Researcher: The target is a response regulator from Pseudomonas, possibly just one domain of it: MENTLVLIIEDEPSLREFLVTLVEDIGGCAVAVDTVDAGLSLLPGQPWNLLVTDVNTPGRGDGWDVAWAAYKQDATLPVLVTSGGNGDLNGTLPPTALFVSKPWSLEQMTALLESRLCRTDAERQHAFQAPEA

The starting binder is an antibody Fv: VH: DVQLQESGPSLVKPSQTLSLTCSVTGDTIRTNAWSWIRKFPGNRLEYMGYVDYDGDAYYNPSLKSRISITRDTSKNQYYLDLNSVTTEDTATYYCANAPMQYWGQGTLVTVSA VL: DIVLTQSPATLSVTPGNSVSLSCRASQSVLKLLHWYQQKSHESPRLLIKAASIRVSGIPSRFSGSGSGTDFTLSINSVETEDFGMYFCQQGMILPYTFGGGTKLEIK

Structure prediction before any mutation:
Amino acid sequence: MENTLVLIIEDEPSLREFLVTLVEDIGGCAVAVDTVDAGLSLLPGQPWNLLVTDVNTPGRGDGWDVAWAAYKQDATLPVLVTSGGNGDLNGTLPPTALFVSKPWSLEQMTALLESRLCRTDAERQHAFQAPEA
Amino acid sequence: DVQLQESGPSLVKPSQTLSLTCSVTGDTIRTNAWSWIRKFPGNRLEYMGYVDYDGDAYYNPSLKSRISITRDTSKNQYYLDLNSVTTEDTATYYCANAPMQYWGQGTLVTVSA
Amino acid sequence: DIVLTQSPATLSVTPGNSVSLSCRASQSVLKLLHWYQQKSHESPRLLIKAASIRVSGIPSRFSGSGSGTDFTLSINSVETEDFGMYFCQQGMILPYTFGGGTKLEIK
Repeated sequence: MENTLVLIIEDEPSLREFLVTLVEDIGGCAVAVDTVDAGLSLLPGQPWNLLVTDVNTPGRGDGWDVAWAAYKQDATLPVLVTSGGNGDLNGTLPPTALFVSKPWSLEQMTALLESRLCRTDAERQHAFQAPEA
Repeated sequence: DVQLQESGPSLVKPSQTLSLTCSVTGDTIRTNAWSWIRKFPGNRLEYMGYVDYDGDAYYNPSLKSRISITRDTSKNQYYLDLNSVTTEDTATYYCANAPMQYWGQGTLVTVSA
Repeated sequence: DIVLTQSPATLSVTPGNSVSLSCRASQSVLKLLHWYQQKSHESPRLLIKAASIRVSGIPSRFSGSGSGTDFTLSINSVETEDFGMYFCQQGMILPYTFGGGTKLEIK
């Protein structure tokens, strides 16, 4: 998980800091913002390895918007989309995105982060390897 | 493996339009955002702008209305047009993907009468 | 625009010695500060992304640190192939900006 850069979009401060800590605990580097609009503005400027986004944050955009922007910008960038009460998938998710209902456990989120970061490495290098910590 | 290659004239006269092409291989420009950067004599780098996956562009305000970045997805190419050039536009021009991880080789454009 | 100030402008070093290059931002860029190397007649090469993440294929003698406004690129035991220009670049706020560069040269 070292040498990975994760964009986190989460408006709840305690959960945002928890996700940052979790990414750092598995050896990644996290940049966290509190709105989808802020996340959209940061997306093109860095070679991200994973996007983790809440569905609803203050502002105009939502987690579905940033998931699709990420896919259109980099079809290999995995996305985790989380929501506590807005899990309606009436629209479609891009192929690189997984939806995760809140509440999620530490163990569930750790496994997802590790799995998605492993997939990113495989997609970049054409060779897939699923490292276990 | 994404590869980018700049092409266009190496000499442009003042007041003309500088037009460059970036040819992209190993990925489609229908996705991603694609940038132009230039390096002046004296090692100053300037981010010029990008065109995104929807065909919308961002332009550095320092270039005002002189710049246009467009693309042709059928040719997998994107373009830089810089209008009304002066000798101060003499630079090496690079194309790159938006996060500037993959760069073209660069092309020197001299603006001279 | 965010101004990035690199120091020193020129750094002379004997191969085998270690060096540190500084980049200071006029306002916080969080960790979104990237380091490039550019040798004569070559394109910039991304070394370090997001302050501290070494890009695949970059030798372990390169490392980066910092957040906010103050950033450092360190090169342990400089090799002859390391001489050239080094630039920092911020990815926080458009337009993205570059530092003026540090020239690393043989002493």

How does it sit?

Modeller: All structures and binding effects here are computed, not measured. Numbering runs sequentially along each chain. VL Leu32, His34, Gly91 and Tyr96 gather around target Gly45 and Gln46, while VH Pro99 and VL Lys49 meet neighbouring Pro47. On one side, VL Ile53 lies against target Asn3, Leu5 and Cys29. On the other, VH Thr31, Asn32 and Tyr53 reach the helix bearing target Lys72 and Gln73. This design is our first reference.

Researcher: What do VL Ile53Tyr and Arg54Gln do together?

Modeller: The variant scores far below the reference and has no reliable pose. In CDR-L2, Ile53 rests on the strand residues Leu5 and Cys29 of the target, whereas Arg54 only grazes Asn3. A bulky ring may fit that patch poorly, though the two mutations are not separated.

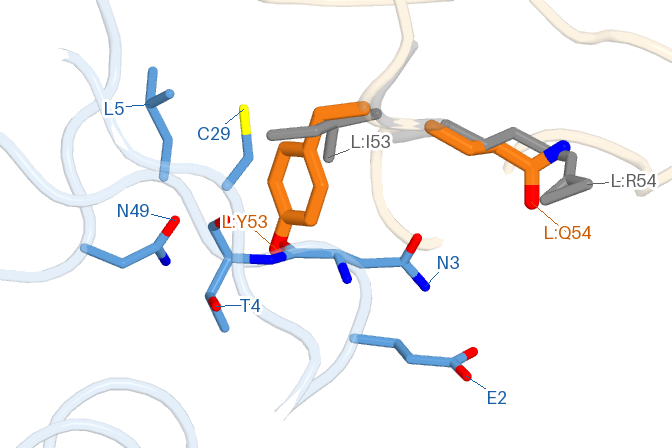
VL Ile53Tyr and Arg54Gln overlaid on the reference pose near target Asn3, Leu5 and Cys29, with old side chains gray, new ones orange and target residues blue. These views use one predicted model apiece and draw its polar contacts as dashes; the text counts only contacts that most of the models share.

Researcher: And VH Asn32Pro with Tyr53Lys?

Modeller: They are predicted to impair binding severely, leaving the placement uncertain. Asn32 in CDR-H1 makes backbone hydrogen bonds to target Lys72 and Gln73, and proline has no backbone NH to donate. In CDR-H2, lysine replaces a ring that packs on target Lys72 with a like charge. Either could be responsible.

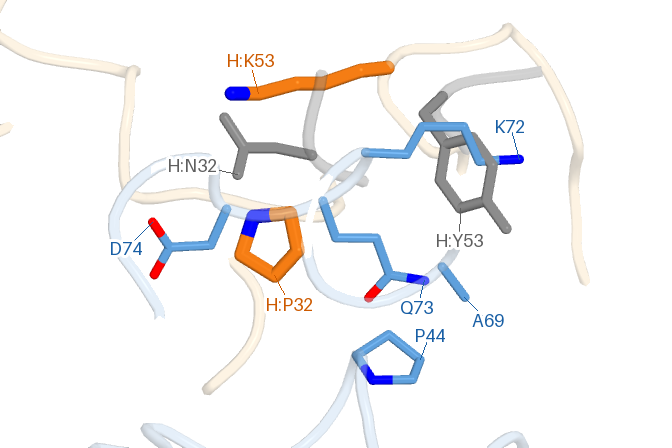
VH Asn32Pro and Tyr53Lys with target Ala69, Lys72 and Gln73.

Researcher: How about VH Tyr53Phe with VL Leu32Lys?

Modeller: That pair scores far below the reference, with no dependable pose. Phenylalanine keeps the ring and drops only the hydroxyl. The more drastic change is in CDR-L1, where Leu32 nestles against target Val31, Leu42 and Gln46. Burying a charge in that largely hydrophobic spot is a plausible cost.

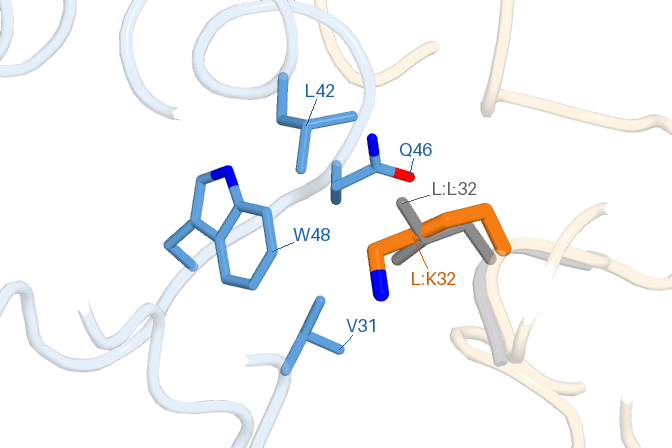
VL Leu32Lys overlaid on the reference pose beside target Val31, Leu42, Gln46 and Trp48.

Researcher: What does VH Ala33Leu do alone?

Modeller: It scores about level with the reference. This CDR-H1 alanine just brushes target Gln73, while leucine reaches Pro44. However, backbone contacts from VH Asn32 to target Lys72, and the hydrogen bond from VL Lys49 to the Pro47 backbone, disappear. Gains and losses seem to cancel, and the reference stays.

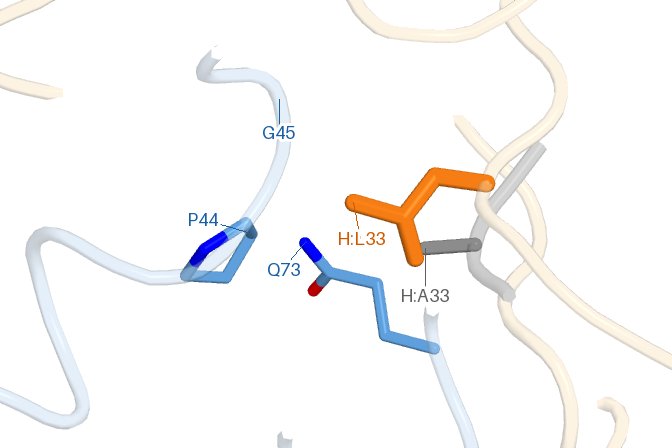
VH Ala33Leu with target Pro44, Gly45 and Gln73.

Researcher: And VL Arg54Leu?

Modeller: Predicted binding is essentially unchanged, so it is not kept. Both side chains only skim target Asn3. Arginine appears dispensable here, which points toward the tyrosine in the earlier Ile53Tyr and Arg54Gln pair.

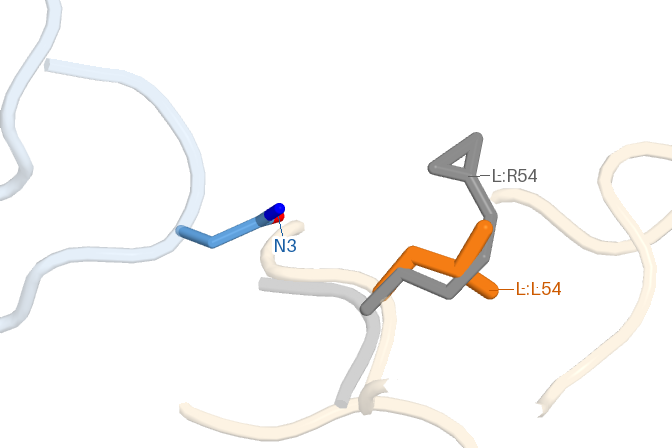
VL Arg54Leu beside target Asn3.

Researcher: What happens with VH Ala98Phe?

Modeller: It is predicted to impair binding, and the pose becomes uncertain. Ala98 sits in CDR-H3 at the edge of target Pro44, right beside the central contacts. There may be too little room for a ring.

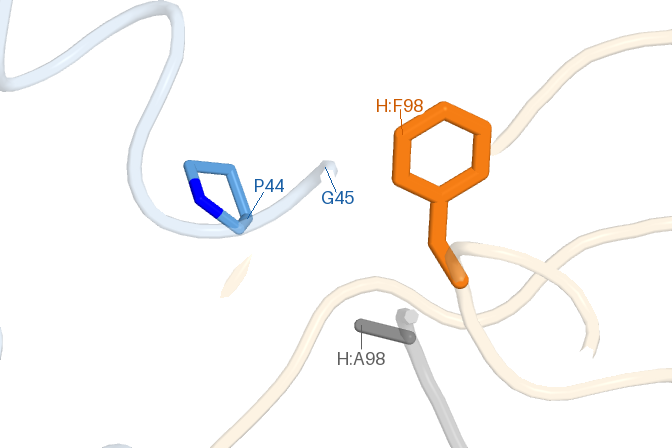
VH Ala98Phe near target Pro44 and Gly45.

Researcher: What about VH Ile29Ser?

Modeller: It scores far above the reference and takes its place. Neither residue at this CDR-H1 position holds a steady target contact. Nearby, VH Ala33 now packs on target Gln73 and VH Asp54 on Lys72, while the backbone bond from VH Asn32 to Lys72 goes. Removing a bulky hydrophobic side chain may let the loop settle differently, but the contacts don't explain so large a gain.

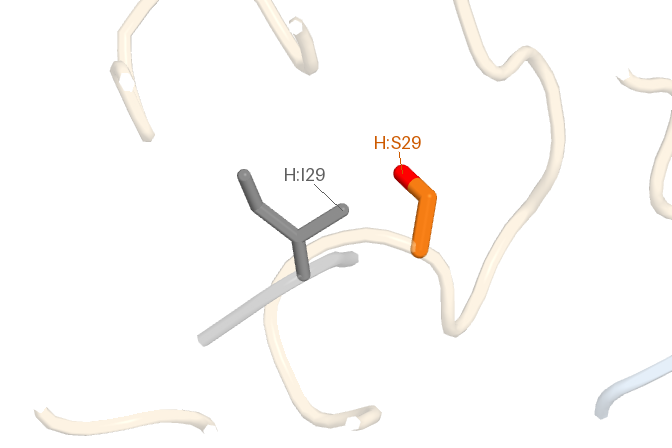
VH Ile29Ser with the earlier binder overlaid on the new pose and no target residue close enough to draw.

Researcher: With Ser29 in place, how do VH Tyr53Asp and Ala98Ile fare?

Modeller: The variant falls far below the reference and cannot be placed with confidence. Aspartate might complement target Lys72, but it gives up the ring that packs there. Isoleucine adds branched bulk near target Pro44, where phenylalanine is also disfavored. Their shares of the loss are unknown.

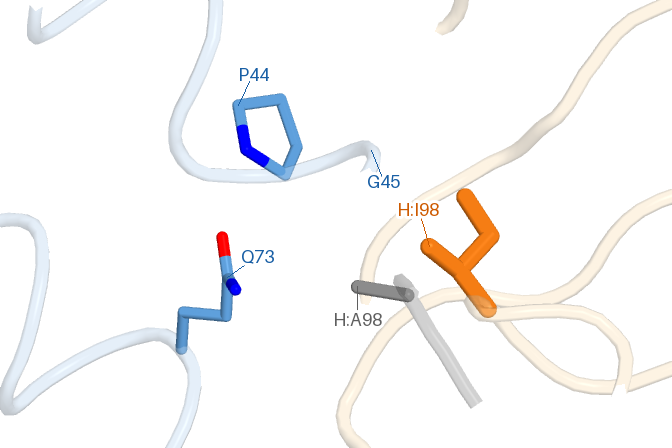
VH Ala98Ile with target Pro44, Gly45 and Gln73.

Researcher: And VH Asn32Gly with VL Ile53Leu?

Modeller: Together they are predicted to improve binding, and both join the reference. Asn32 by now touches the target only lightly around Lys72 to Asp74, as does glycine. Leucine keeps the packing on target Asn3, Leu5 and Cys29, and neighbouring VL Arg54 gains a backbone hydrogen bond to Asn3. Glycine's flexibility or leucine's different branching could account for the gain.

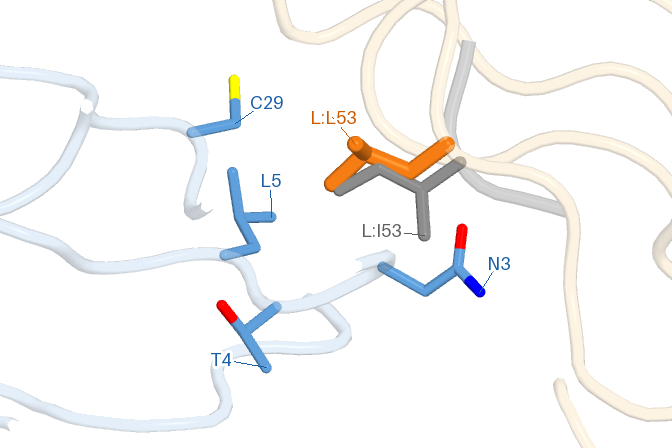
VL Ile53Leu against target Asn3, Leu5 and Cys29.

Researcher: What do VL Lys49Glu and Leu53Tyr do?

Modeller: They score far below the reference, and no clear pose emerges. The framework residue Lys49 packs on target Pro47 and hydrogen-bonds to its backbone and to Asn49. Glutamate cannot donate a hydrogen bond to a backbone carbonyl. Tyrosine at VL 53 again accompanies a large drop, though again with a partner mutation.

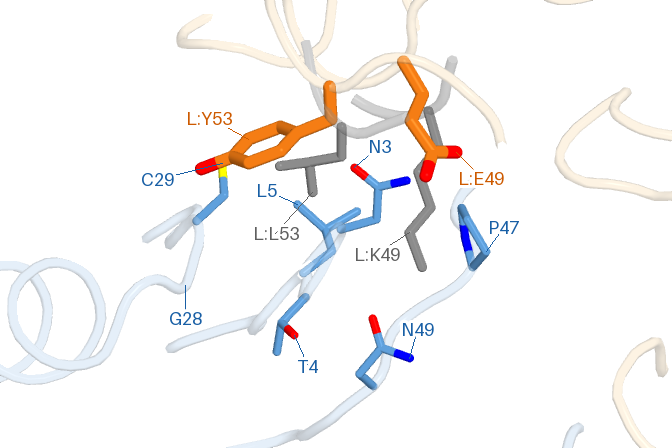
VL Lys49Glu and Leu53Tyr near target Leu5, Cys29, Pro47 and Asn49.

Researcher: How about VH Thr28Leu with Ser29Phe?

Modeller: This variant scores below the reference. Leucine gains only a glancing touch on target Thr76, and phenylalanine loses serine's faint contact with Phe128. Those changes explain little, but the result fits the idea that CDR-H1 does better without hydrophobic bulk at position 29.

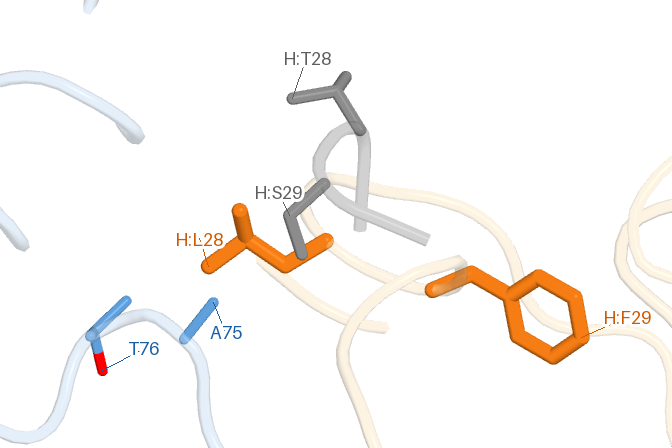
VH Thr28Leu and Ser29Phe near target Ala75 and Thr76, with the earlier binder overlaid on the new pose.

Researcher: And VL Ser56Met with Tyr96Trp?

Modeller: Predicted binding improves, and both are carried forward. In CDR-L3, tryptophan gives up tyrosine's hydrogen bonds to target Pro44 and Gln46 but still covers Pro44 and Gly45, a surface that may suit a broad ring. Methionine in CDR-L2 merely brushes target Gln125. CDR-H1 also shifts: VH Ala33 loses its backbone bond to target Gln73, while Ser29 bonds to the Ala75 backbone and Arg30 engages Asp74 and Thr76. Neither mutation can take the credit alone.

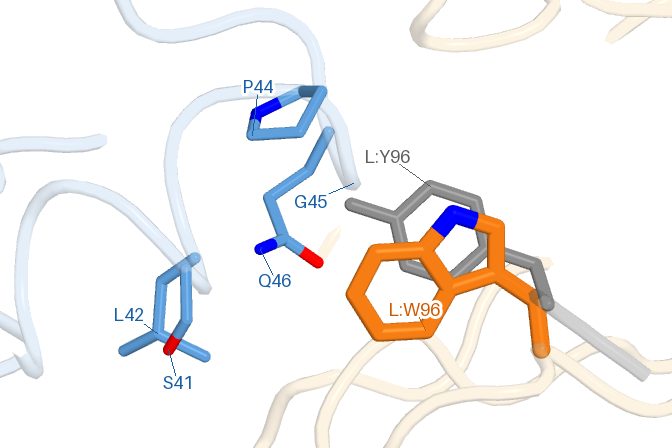
VL Tyr96Trp with target Pro44, Gly45 and Gln46.

Researcher: What about VH Tyr53Phe with VL Ser52Gln?

Modeller: The pair scores below the reference. Phenylalanine still packs on target Lys72 but no longer on Ala69, and glutamine in CDR-L2 swaps a faint touch on target Asn3 for one on Cys29. The contacts of VH Ser29 and Arg30 with target Asp74 to Thr76 also vanish. The tyrosine hydroxyl may help position that side, although the glutamine could contribute.

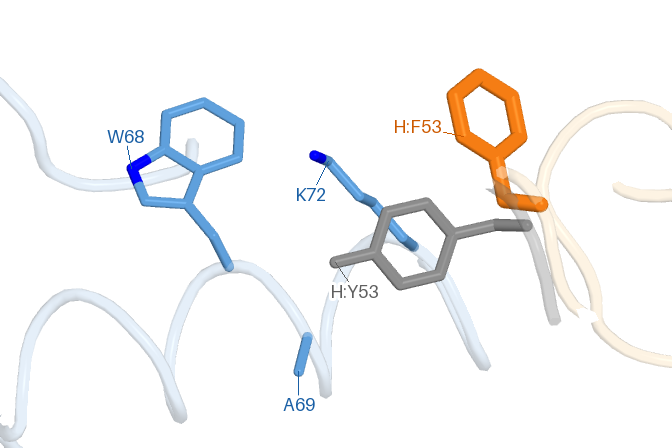
VH Tyr53Phe beside target Trp68, Ala69 and Lys72.

Researcher: How do VL Leu30Asp and His34Leu fare?

Modeller: They score above the reference and are both adopted. In CDR-L1, position 30 has no steady target contact either way. Leu34 retains the packing on target Gln46 without histidine's hydrogen bond. Gln46 also trades a hydrogen bond to the VL Gly91 backbone for one to the VL Ala50 backbone, and VL Lys49 gains packing on target Leu5. Gln46 may settle better this way, though replacing an apparently exposed leucine could help too.

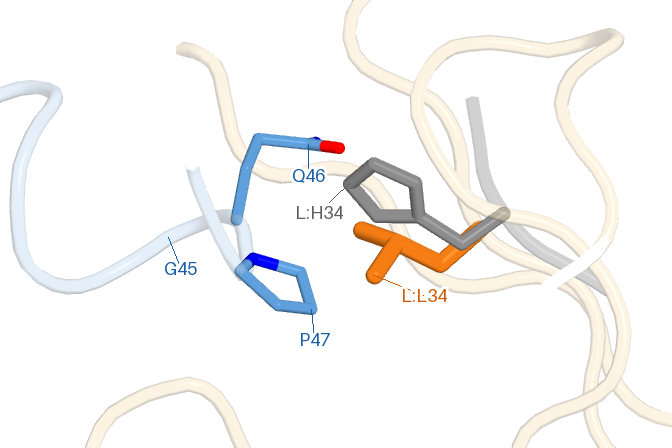
VL His34Leu with target Gly45, Gln46 and Pro47.

Researcher: And VH Ala98Asp with VL Arg54Tyr?

Modeller: They are predicted to impair binding sharply. Ala98 now packs on target Pro44, and aspartate loses that contact. VH Gln101 and VL Leu46 also come away from target Pro47. Tyrosine keeps the backbone bond to target Asn3 and adds packing, so a charge beside the nonpolar proline is the likelier cause.

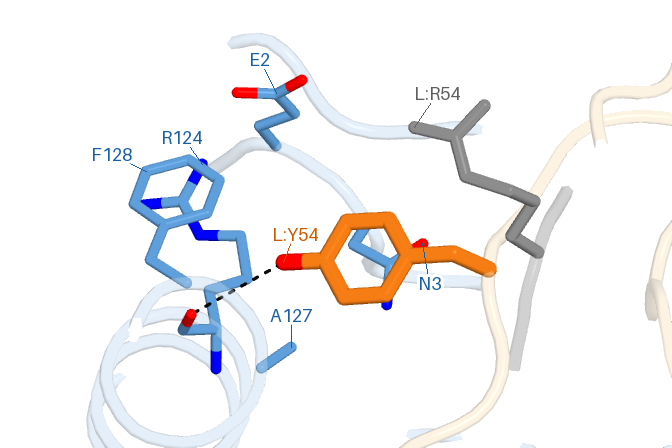
VL Arg54Tyr near target Asn3, Arg124 and Phe128.

Researcher: What do VH Gly32Ile and VL Leu34His do?

Modeller: This variant scores far below the reference. Isoleucine packs on target Lys72 and Gln73 but loses glycine's backbone bond to Gln73, and VH Arg30 loses its packing on Asp74 and hydrogen bond to Thr76. Histidine restores its bond to target Gln46. Since earlier references tolerate histidine, distortion of CDR-H1 by isoleucine is a reasonable suspect, though it is not isolated.

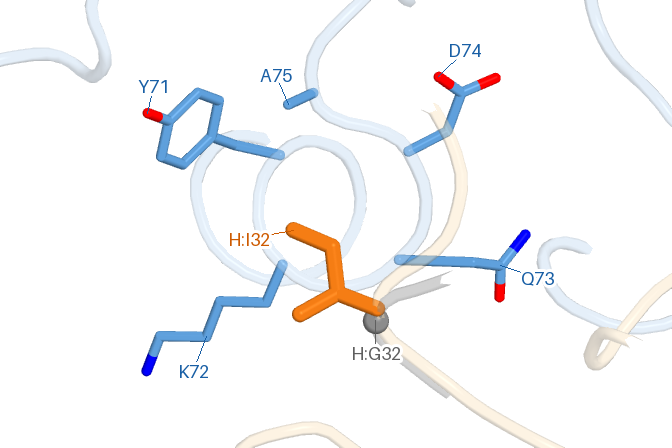
VH Gly32Ile with target Lys72, Gln73 and Asp74.

Researcher: Which design comes out best overall?

Modeller: The one carrying VH Ile29Ser and Asn32Gly with VL Leu30Asp, His34Leu, Ile53Leu, Ser56Met and Tyr96Trp. It scores far above the start, with a confidently predicted interface.

Its sequence is: VH: DVQLQESGPSLVKPSQTLSLTCSVTGDTSRTGAWSWIRKFPGNRLEYMGYVDYDGDAYYNPSLKSRISITRDTSKNQYYLDLNSVTTEDTATYYCANAPMQYWGQGTLVTVSA VL: DIVLTQSPATLSVTPGNSVSLSCRASQSVDKLLLWYQQKSHESPRLLIKAASLRVMGIPSRFSGSGSGTDFTLSINSVETEDFGMYFCQQGMILPWTFGGGTKLEIK

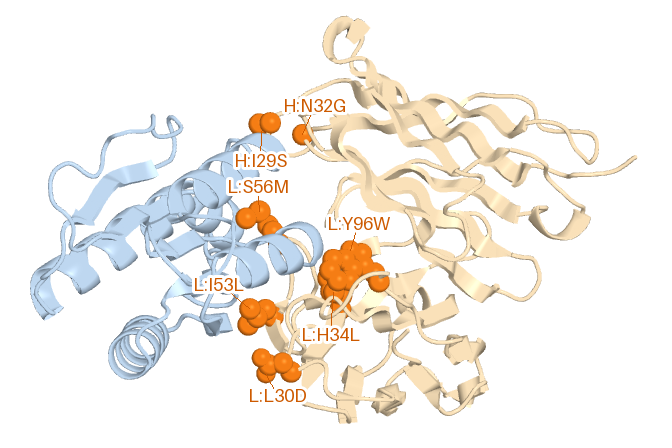
The whole final complex, with the target pale blue, the binder pale orange and side chains that differ from the start as orange spheres.

Researcher: So what does this target want from a binder?

Modeller: The predictions favor close, mostly nonpolar packing around target Pro44 to Pro47: a small alanine at VH 98, proline at VH 99, leucines at VL 32 and 34, and tryptophan at VL 96. VL Lys49 adds hydrogen bonds at that segment's edge, and an aliphatic side chain at VL 53 covers target Leu5 and Cys29.

Along target Lys72 to Thr76, they favor small residues at VH 29 and 32, whose backbones bond to the target's. VH Tyr53 packs on Lys72, while VH Asp54 and Arg30 form salt bridges with Lys72 and Asp74 respectively.

They disfavor bulk or charge at VH 98, large or rigid residues at VH 29 and 32, replacing VH Tyr53, tyrosine at VL 53, lysine at VL 32 and glutamate at VL 49. Most of this rests on paired mutations. The firmest single-position lessons are serine over isoleucine at VH 29 and alanine over phenylalanine at VH 98.